Nanobody mutants against a Salmonella enterica sugar kinase

Target sugar kinase, possibly a single domain: MPYARRLAFVKENGGTISFDPNIRKEMLKIREMSQAFEYILDYTDFFLPSDGELDYFGLSKSRDEEKIVARLHKRGIAHVIIKRGARGASYYSKDEQHHVAGYPVKVVDPTGAGDCFGATFVSLFLAGYSVPDALAHANAAGSLAISARGPMEGTSTLAQIKELMRQQN

Starting nanobody, numbered sequentially rather than by an antibody scheme: EVQLVESGGGLVQAGGSLRLSCVASGITISDNLLAWYRQPPGNERDWVATILGSLAVYADSVKGRFTVSRDNAKNTLYLQMNSLEPEDTATYYCWDLSTQIWGQGTLVTVSS

The predicted pose of the binder on its target:
Amino acid sequence: MPYARRLAFVKENGGTISFDPNIRKEMLKIREMSQAFEYILDYTDFFLPSDGELDYFGLSKSRDEEKIVARLHKRGIAHVIIKRGARGASYYSKDEQHHVAGYPVKVVDPTGAGDCFGATFVSLFLAGYSVPDALAHANAAGSLAISARGPMEGTSTLAQIKELMRQQN
Amino acid sequence: EVQLVESGGGLVQAGGSLRLSCVASGITISDNLLAWYRQPPGNERDWVATILGSLAVYADSVKGRFTVSRDNAKNTLYLQMNSLEPEDTATYYCWDLSTQIWGQGTLVTVSS
């Protein structure tokens, strides 16, 4: 069965590695895929799974997310960001956790939403934004990407992101 | 259509060197995670090395002896293999994570 054009997102920004799995459960039964994800995790600074993907990485299937995150931190992954779709997103480090609510948007094209979220969060974090601000902006950017035609379509600017965030308040 | 074509395999004495090439079409090497795998005769495929951007990671068995690199203008991935041992004898494959496409493989035989 053909899968999405981009199965996983691993990006390097000045020595910082971010990893967004973007994978279905059945693909991790392929030995080479699971091997690839294992060695990528050992070099990951920012891990950005979706809510349903946490169970795939040899971790408990329980909803004990705190234990899963703790194992990821022990593995050397400093920043874990769990994307929850319509339920928003959550950030975890050893010292902090932050949560943002989802935006009720009409889904037009989900392609690239995770990439948009990840790029926005990591870029703003590295630019010195606080975690709550970077997380809120990334959540809004991902929501705008889902509601727009095609990934990276149009002018998803900081102004557009702030307008979406304002609509919720 | 995505295609990966390996070349550069052959017979080499232990301690020798070879450079393998993987020419890609249908994808852009600089934007994708590509890996080298090898399949020793009668065995399963084993991971060798992965490259994404400037990140290169290696299996323990090849660290210090093998180097991955790429030429973006030629859309080609390379595997430089030095200090070859008979245990390195295998068919070497190029693999793309996003499409799960394999090349056809190139045989490396290391004689003692």

Every structure and binding outcome described here is a computational prediction, not a measurement.

(1) The first mutant combines p.Asn32Ile in CDR1 with p.Thr99His in CDR3. The starting nanobody cannot be placed reliably on the target, so neither original residue has assignable contacts. With both mutations, it is predicted to outperform that parent sequence as a binder. Ile32 finds no consistent partner and His99 only grazes target Arg5, so their contacts do not explain the gain, and neither can be credited alone. Both are carried forward.

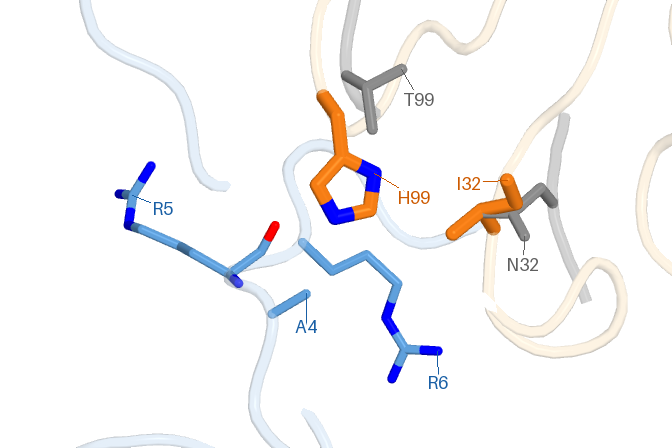
Mutations p.Asn32Ile and p.Thr99His with target Ala4, Arg5 and Arg6, showing old side chains in gray, new ones in orange and target residues in blue. Only one of the repeated predictions is pictured each time, with dashes for its possible hydrogen bonds; the text goes by what most predictions agree on, which may be fewer bonds.

(2) Mutation p.Ser54Asp replaces a CDR2 serine that hydrogen-bonds to Glu12, on a target strand. Judged against the parent sequence, the mutant's predicted hold is far looser. No dependable binding mode emerges, plausibly because a hydrogen-bond donor gives way to a carboxylate that would repel Glu12. Ser54 stays.

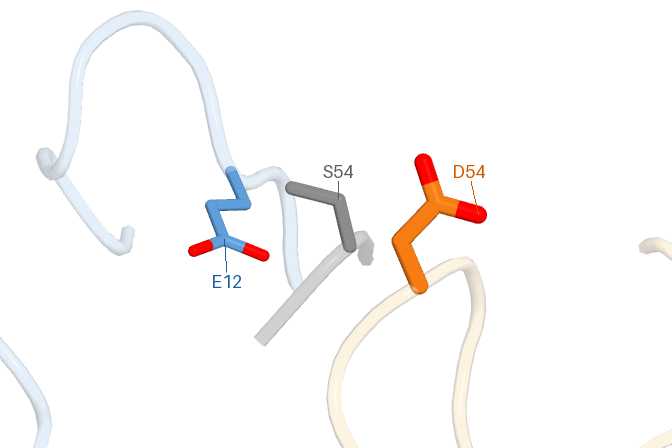
Mutation p.Ser54Asp with target Glu12.

(3) Mutation p.Ser54Gly removes the side chain from the same partner of target Glu12. In predicted binding, this makes the nanobody greatly inferior to the parent sequence, and its placement becomes uncertain. Glycine brings no charge, so repulsion cannot be the whole explanation at this position; the serine hydroxyl itself probably matters. The mutation is dropped.

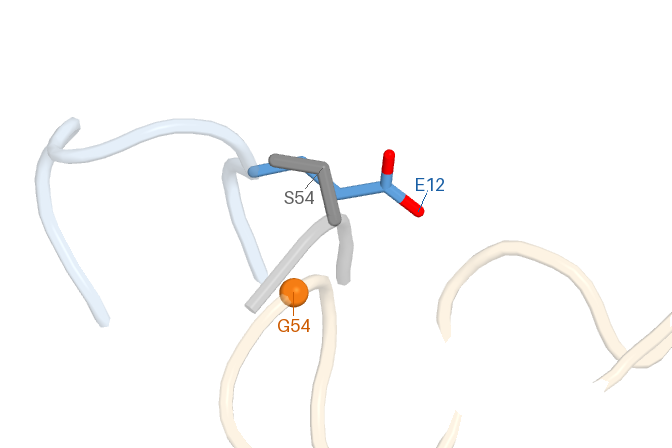
Mutation p.Ser54Gly with target Glu12.

(4) Mutation p.Asp31Asn neutralizes a CDR1 residue in marginal contact with Arg6, in a target loop. The Asn31 form is modelled to grip the target much less tightly than the parent sequence and has no well-defined position. Since the side chains are similar in size, lost attraction to the arginine may contribute, although so faint a contact hardly explains the scale of the loss. Asp31 is retained.

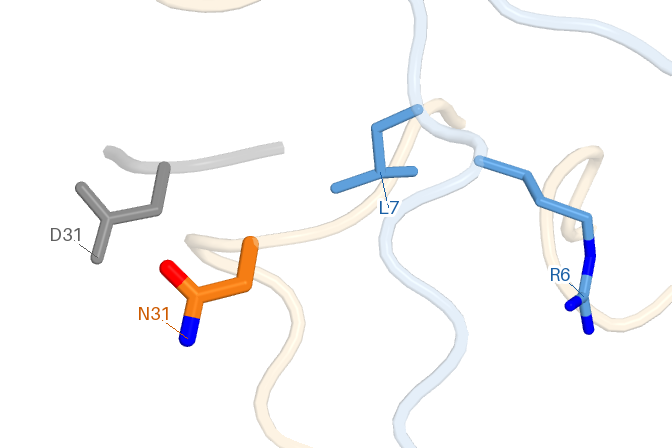
Mutation p.Asp31Asn with target Arg6 and Leu7.

(5) Mutation p.Ser54Tyr puts an aromatic residue in place of the serine bonded to target Glu12. The prediction flags it as probably far looser than the parent sequence, with no credible docking. Tyrosine has a hydroxyl but holds it much farther from the backbone. Together, the substitutions here suggest a need for a donor on a short side chain, and Ser54 is kept.

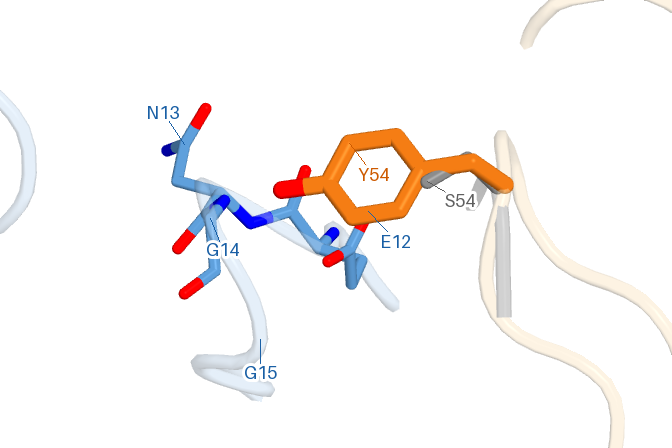
Mutation p.Ser54Tyr, laid onto the parent's pose, with target Glu12, Asn13, Gly14 and Gly15.

(6) Mutation p.Thr50Arg alters a CDR2 threonine that both hydrogen-bonds to and rests against Tyr39, on a target helix. The model indicates a severely weakened interface, and the mutant cannot be positioned with confidence. A long, charged side chain probably cannot reproduce threonine's close fit to the tyrosine. The parent sequence is unchanged.

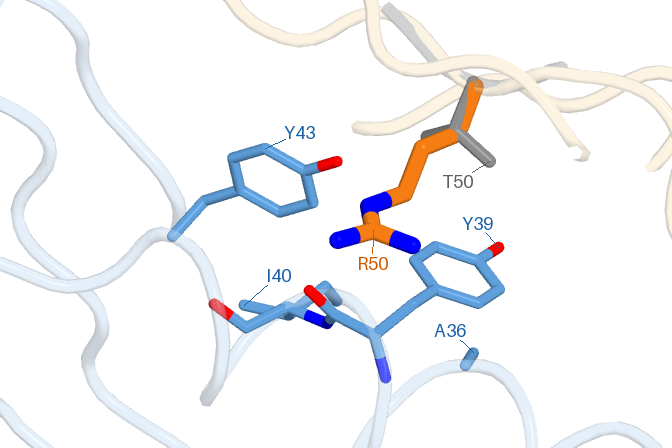
Mutation p.Thr50Arg, laid onto the parent's pose, with target Ala36, Tyr39, Ile40 and Tyr43.

(7) Mutation p.Ile32Tyr enlarges a CDR1 residue that has no persistent contact with the target. If it is made, the parent sequence is expected to remain by far the better binder. The mutant lacks a reliable placement, which no lost contact at this position explains; the ring might disturb the shape of CDR1. Ile32 remains.

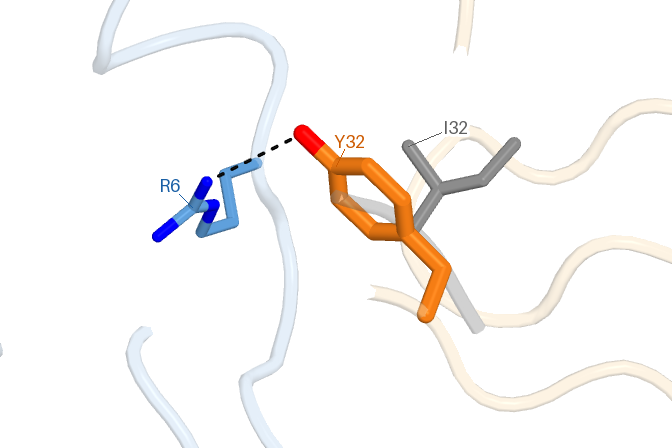
Mutation p.Ile32Tyr with target Arg6.

(8) Mutation p.Leu33Val shortens a CDR1 side chain that lies against Ile40, on a target helix. Relative to the parent sequence, the mutant's computed hold is far firmer. Val33 now meets Val10 on a target strand, while in CDR3 Leu97 gains contact with target Ala36 and His99 with target Arg6. The smaller hydrophobic residue may let the neighbouring loops settle closer to the target. This mutant becomes the parent sequence.

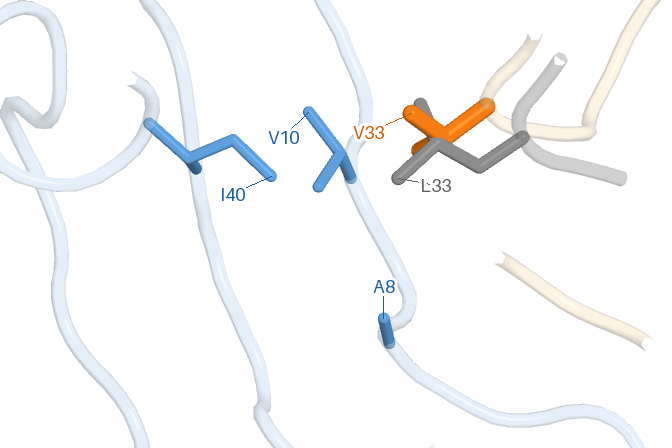
Mutation p.Leu33Val with target Ala8, Val10 and Ile40.

(9) This mutant pairs p.Ile32Ser in CDR1 with p.Ile101Tyr in CDR3. In the parent sequence, Ile32 brushes target Arg6 and Ile101 sits against target Tyr3. The pair is predicted to make a greatly inferior binder, with no trustworthy orientation. A larger ring could spoil the fit at Tyr3, or serine could alter CDR1, but the effects cannot be separated. Neither mutation is kept.

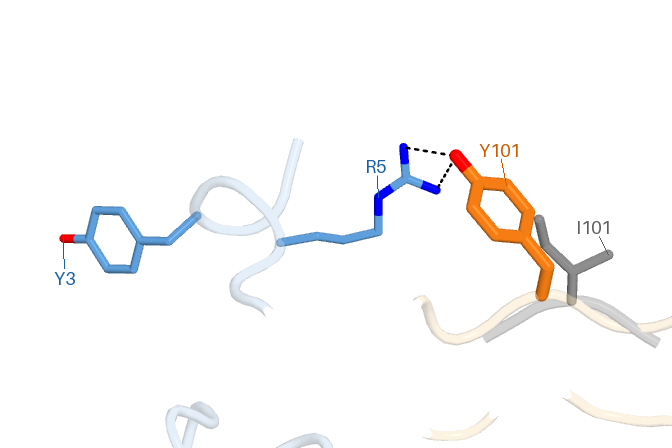
Mutation p.Ile101Tyr with target Tyr3 and Arg5.

(10) Mutations p.Leu52Thr in CDR2 and p.Ser98Ile in CDR3 are made together. Leu52 contacts target Val10, while Ser98 hydrogen-bonds to the backbone of target Leu7 through both its own backbone and its side chain. The double mutant is expected to grip much less tightly than the parent sequence, and it cannot be docked reliably. Threonine offers less hydrophobic surface and isoleucine lacks the hydroxyl, so either could be responsible. Both are discarded.

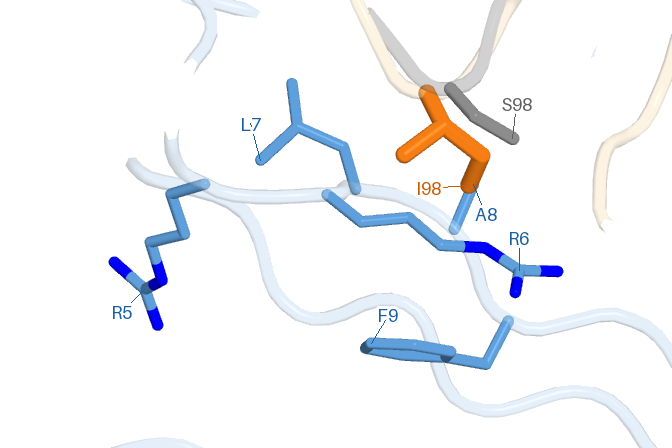
Mutation p.Ser98Ile, laid onto the parent's pose, with target Arg5, Arg6, Leu7, Ala8 and Phe9.

(11) Mutation p.Trp95Arg replaces a CDR3 tryptophan lying across Glu32, Met33 and Ala36 of a target helix. It is flagged as probably far looser than the parent sequence, and no convincing complex is modelled. Although arginine could in principle pair with Glu32, this patch appears to need the broad, largely nonpolar ring. Trp95 stays.

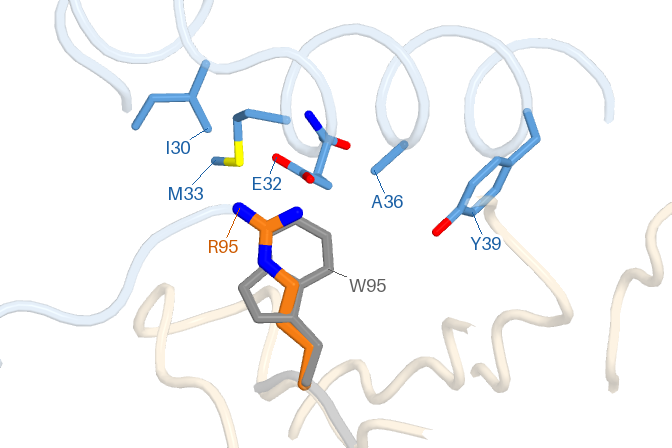
Mutation p.Trp95Arg, laid onto the parent's pose, with target Ile30, Glu32, Met33, Ala36 and Tyr39.

(12) Mutation p.Leu55Arg changes a CDR2 leucine that nestles against target Ile17 and Tyr43. According to the model, it strengthens the interface. Arg55 hydrogen-bonds to the backbone of Gly15 in a target loop, binder Leu52 moves from target Val10 to Tyr43, and binder Gln100 gains contact with target Met27. Arginine's reach probably adds a polar anchor while Leu52 takes over the tyrosine. The mutation joins the parent sequence.

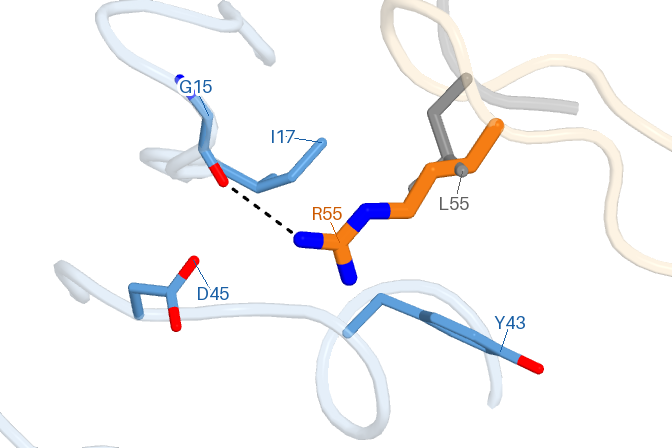
Mutation p.Leu55Arg with target Gly15, Ile17, Tyr43 and Asp45.

(13) Mutation p.Ser98Lys lengthens a CDR3 residue that lies against target Arg6 and shares a backbone hydrogen bond with target Leu7. If it is adopted, the parent sequence is predicted to be much the better binder. Lys98 only skims target residues Arg6 to Phe9, and binder Asp31 loses its backbone bond to Arg6, although Arg55 gains contact with target Tyr43. Extra bulk, perhaps with positive charge near Arg6, likely prevents close backbone pairing. Ser98 is retained.

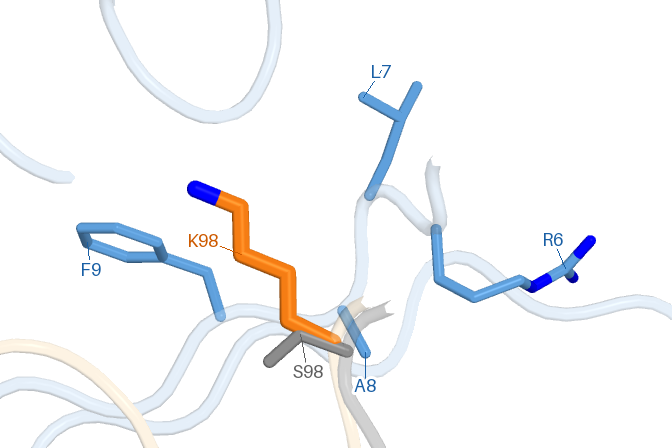
Mutation p.Ser98Lys with target Arg6, Leu7, Ala8 and Phe9.

(14) This mutant combines p.Asp31Phe and p.Ala35Leu in CDR1. Asp31 hydrogen-bonds through its backbone to target Arg6, and Ala35 lightly touches target Tyr39. Compared with the parent sequence, the modelled hold is far looser. Phe31 has no lasting partner and Leu35 only grazes target Ala36. Binder Leu97 gains target Phe37, but Thr50 loses Tyr39 and Ser98 loses its backbone bond to Leu7. Added bulk or lost charge may displace the nanobody, though neither mutation is isolated. Both are dropped.

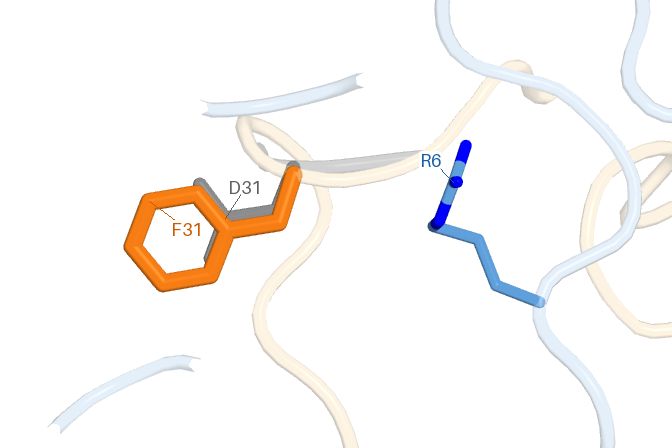
Mutation p.Asp31Phe with target Arg6.

(15) Mutation p.Arg55Met replaces the CDR2 arginine bonded to the backbone of target Gly15. In computed binding, the mutant is greatly inferior to the parent sequence. Met55 leans on target Tyr43, while binder Tyr37 loses its bond to the target Glu32 backbone, and Ser98 and Gln100 lose contact with target Arg6 and Met27, respectively. Like leucine, methionine has no side-chain donor for Gly15, which may explain why both trail arginine. Arg55 is kept.

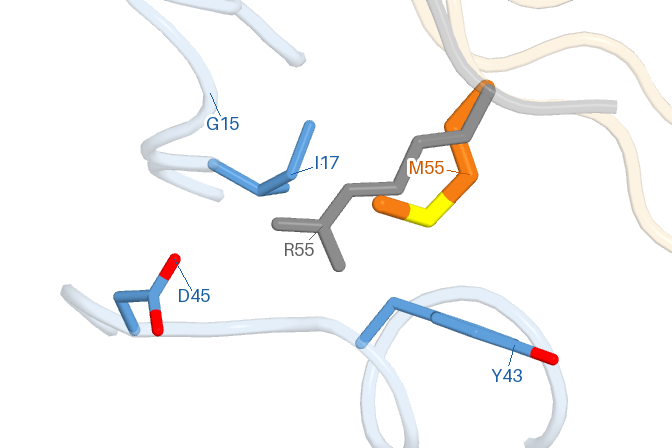
Mutation p.Arg55Met with target Gly15, Ile17, Tyr43 and Asp45.

(16) Mutation p.Ile32Asp places a negative charge at a CDR1 position in slight contact with target Arg6. The Asp32 form is predicted to grip about as tightly as the parent sequence. It forms a salt bridge with Arg6, but binder Gln100 loses contact with target Met27 and Met33, and these changes may offset each other. The mutation is not carried forward.

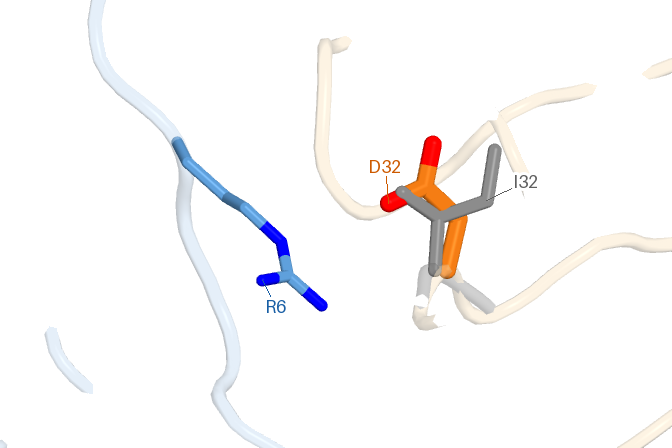
Mutation p.Ile32Asp with target Arg6.

The best design is mutant 12, which carries p.Asn32Ile, p.Leu33Val, p.Leu55Arg and p.Thr99His. It is predicted to bind far better than the starting nanobody, with moderate confidence in the modelled interface.

Final sequence: EVQLVESGGGLVQAGGSLRLSCVASGITISDIVLAWYRQPPGNERDWVATILGSRAVYADSVKGRFTVSRDNAKNTLYLQMNSLEPEDTATYYCWDLSHQIWGQGTLVTVSS

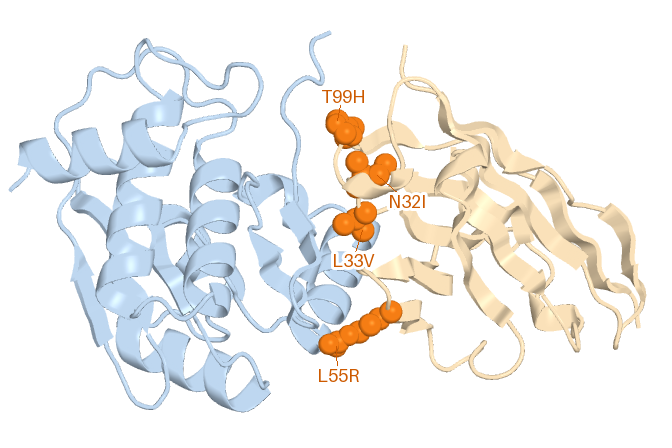
The final complex, with the target in pale blue, the binder in pale orange and side chains that differ from the start as orange spheres.

On the target's helical surface, the predictions favor a broad aromatic at binder position 95 over Glu32 and Met33, and a compact hydroxyl residue at 50 against Tyr39. Binder Leu52, Val57 and Leu97 add hydrophobic contact around target Ile40, Tyr43, Met33 and Ala36. The framework also contributes, although it is not varied here: Glu44 and Asp46 form salt bridges with target Arg31, Arg45 pairs with Glu32, Tyr37 and Trp102 also meet Glu32, and Trp47 engages Tyr39.

Along the target's strand and loop segments, the predictions favor a small hydrophobic residue at binder position 33 for Val10, serine at 54 for Glu12, and arginine at 55 for the Gly15 backbone. Near target Arg6 and Leu7, they favor aspartate at 31 and a small residue at 98 that permits backbone pairing. Position 32 accepts isoleucine or aspartate, and the extra salt bridge brings no net predicted gain. They disfavor long cationic side chains at 50, 95 and 98, tyrosine at 32, methionine at 55, neutralizing Asp31, and every tested replacement of Ser54.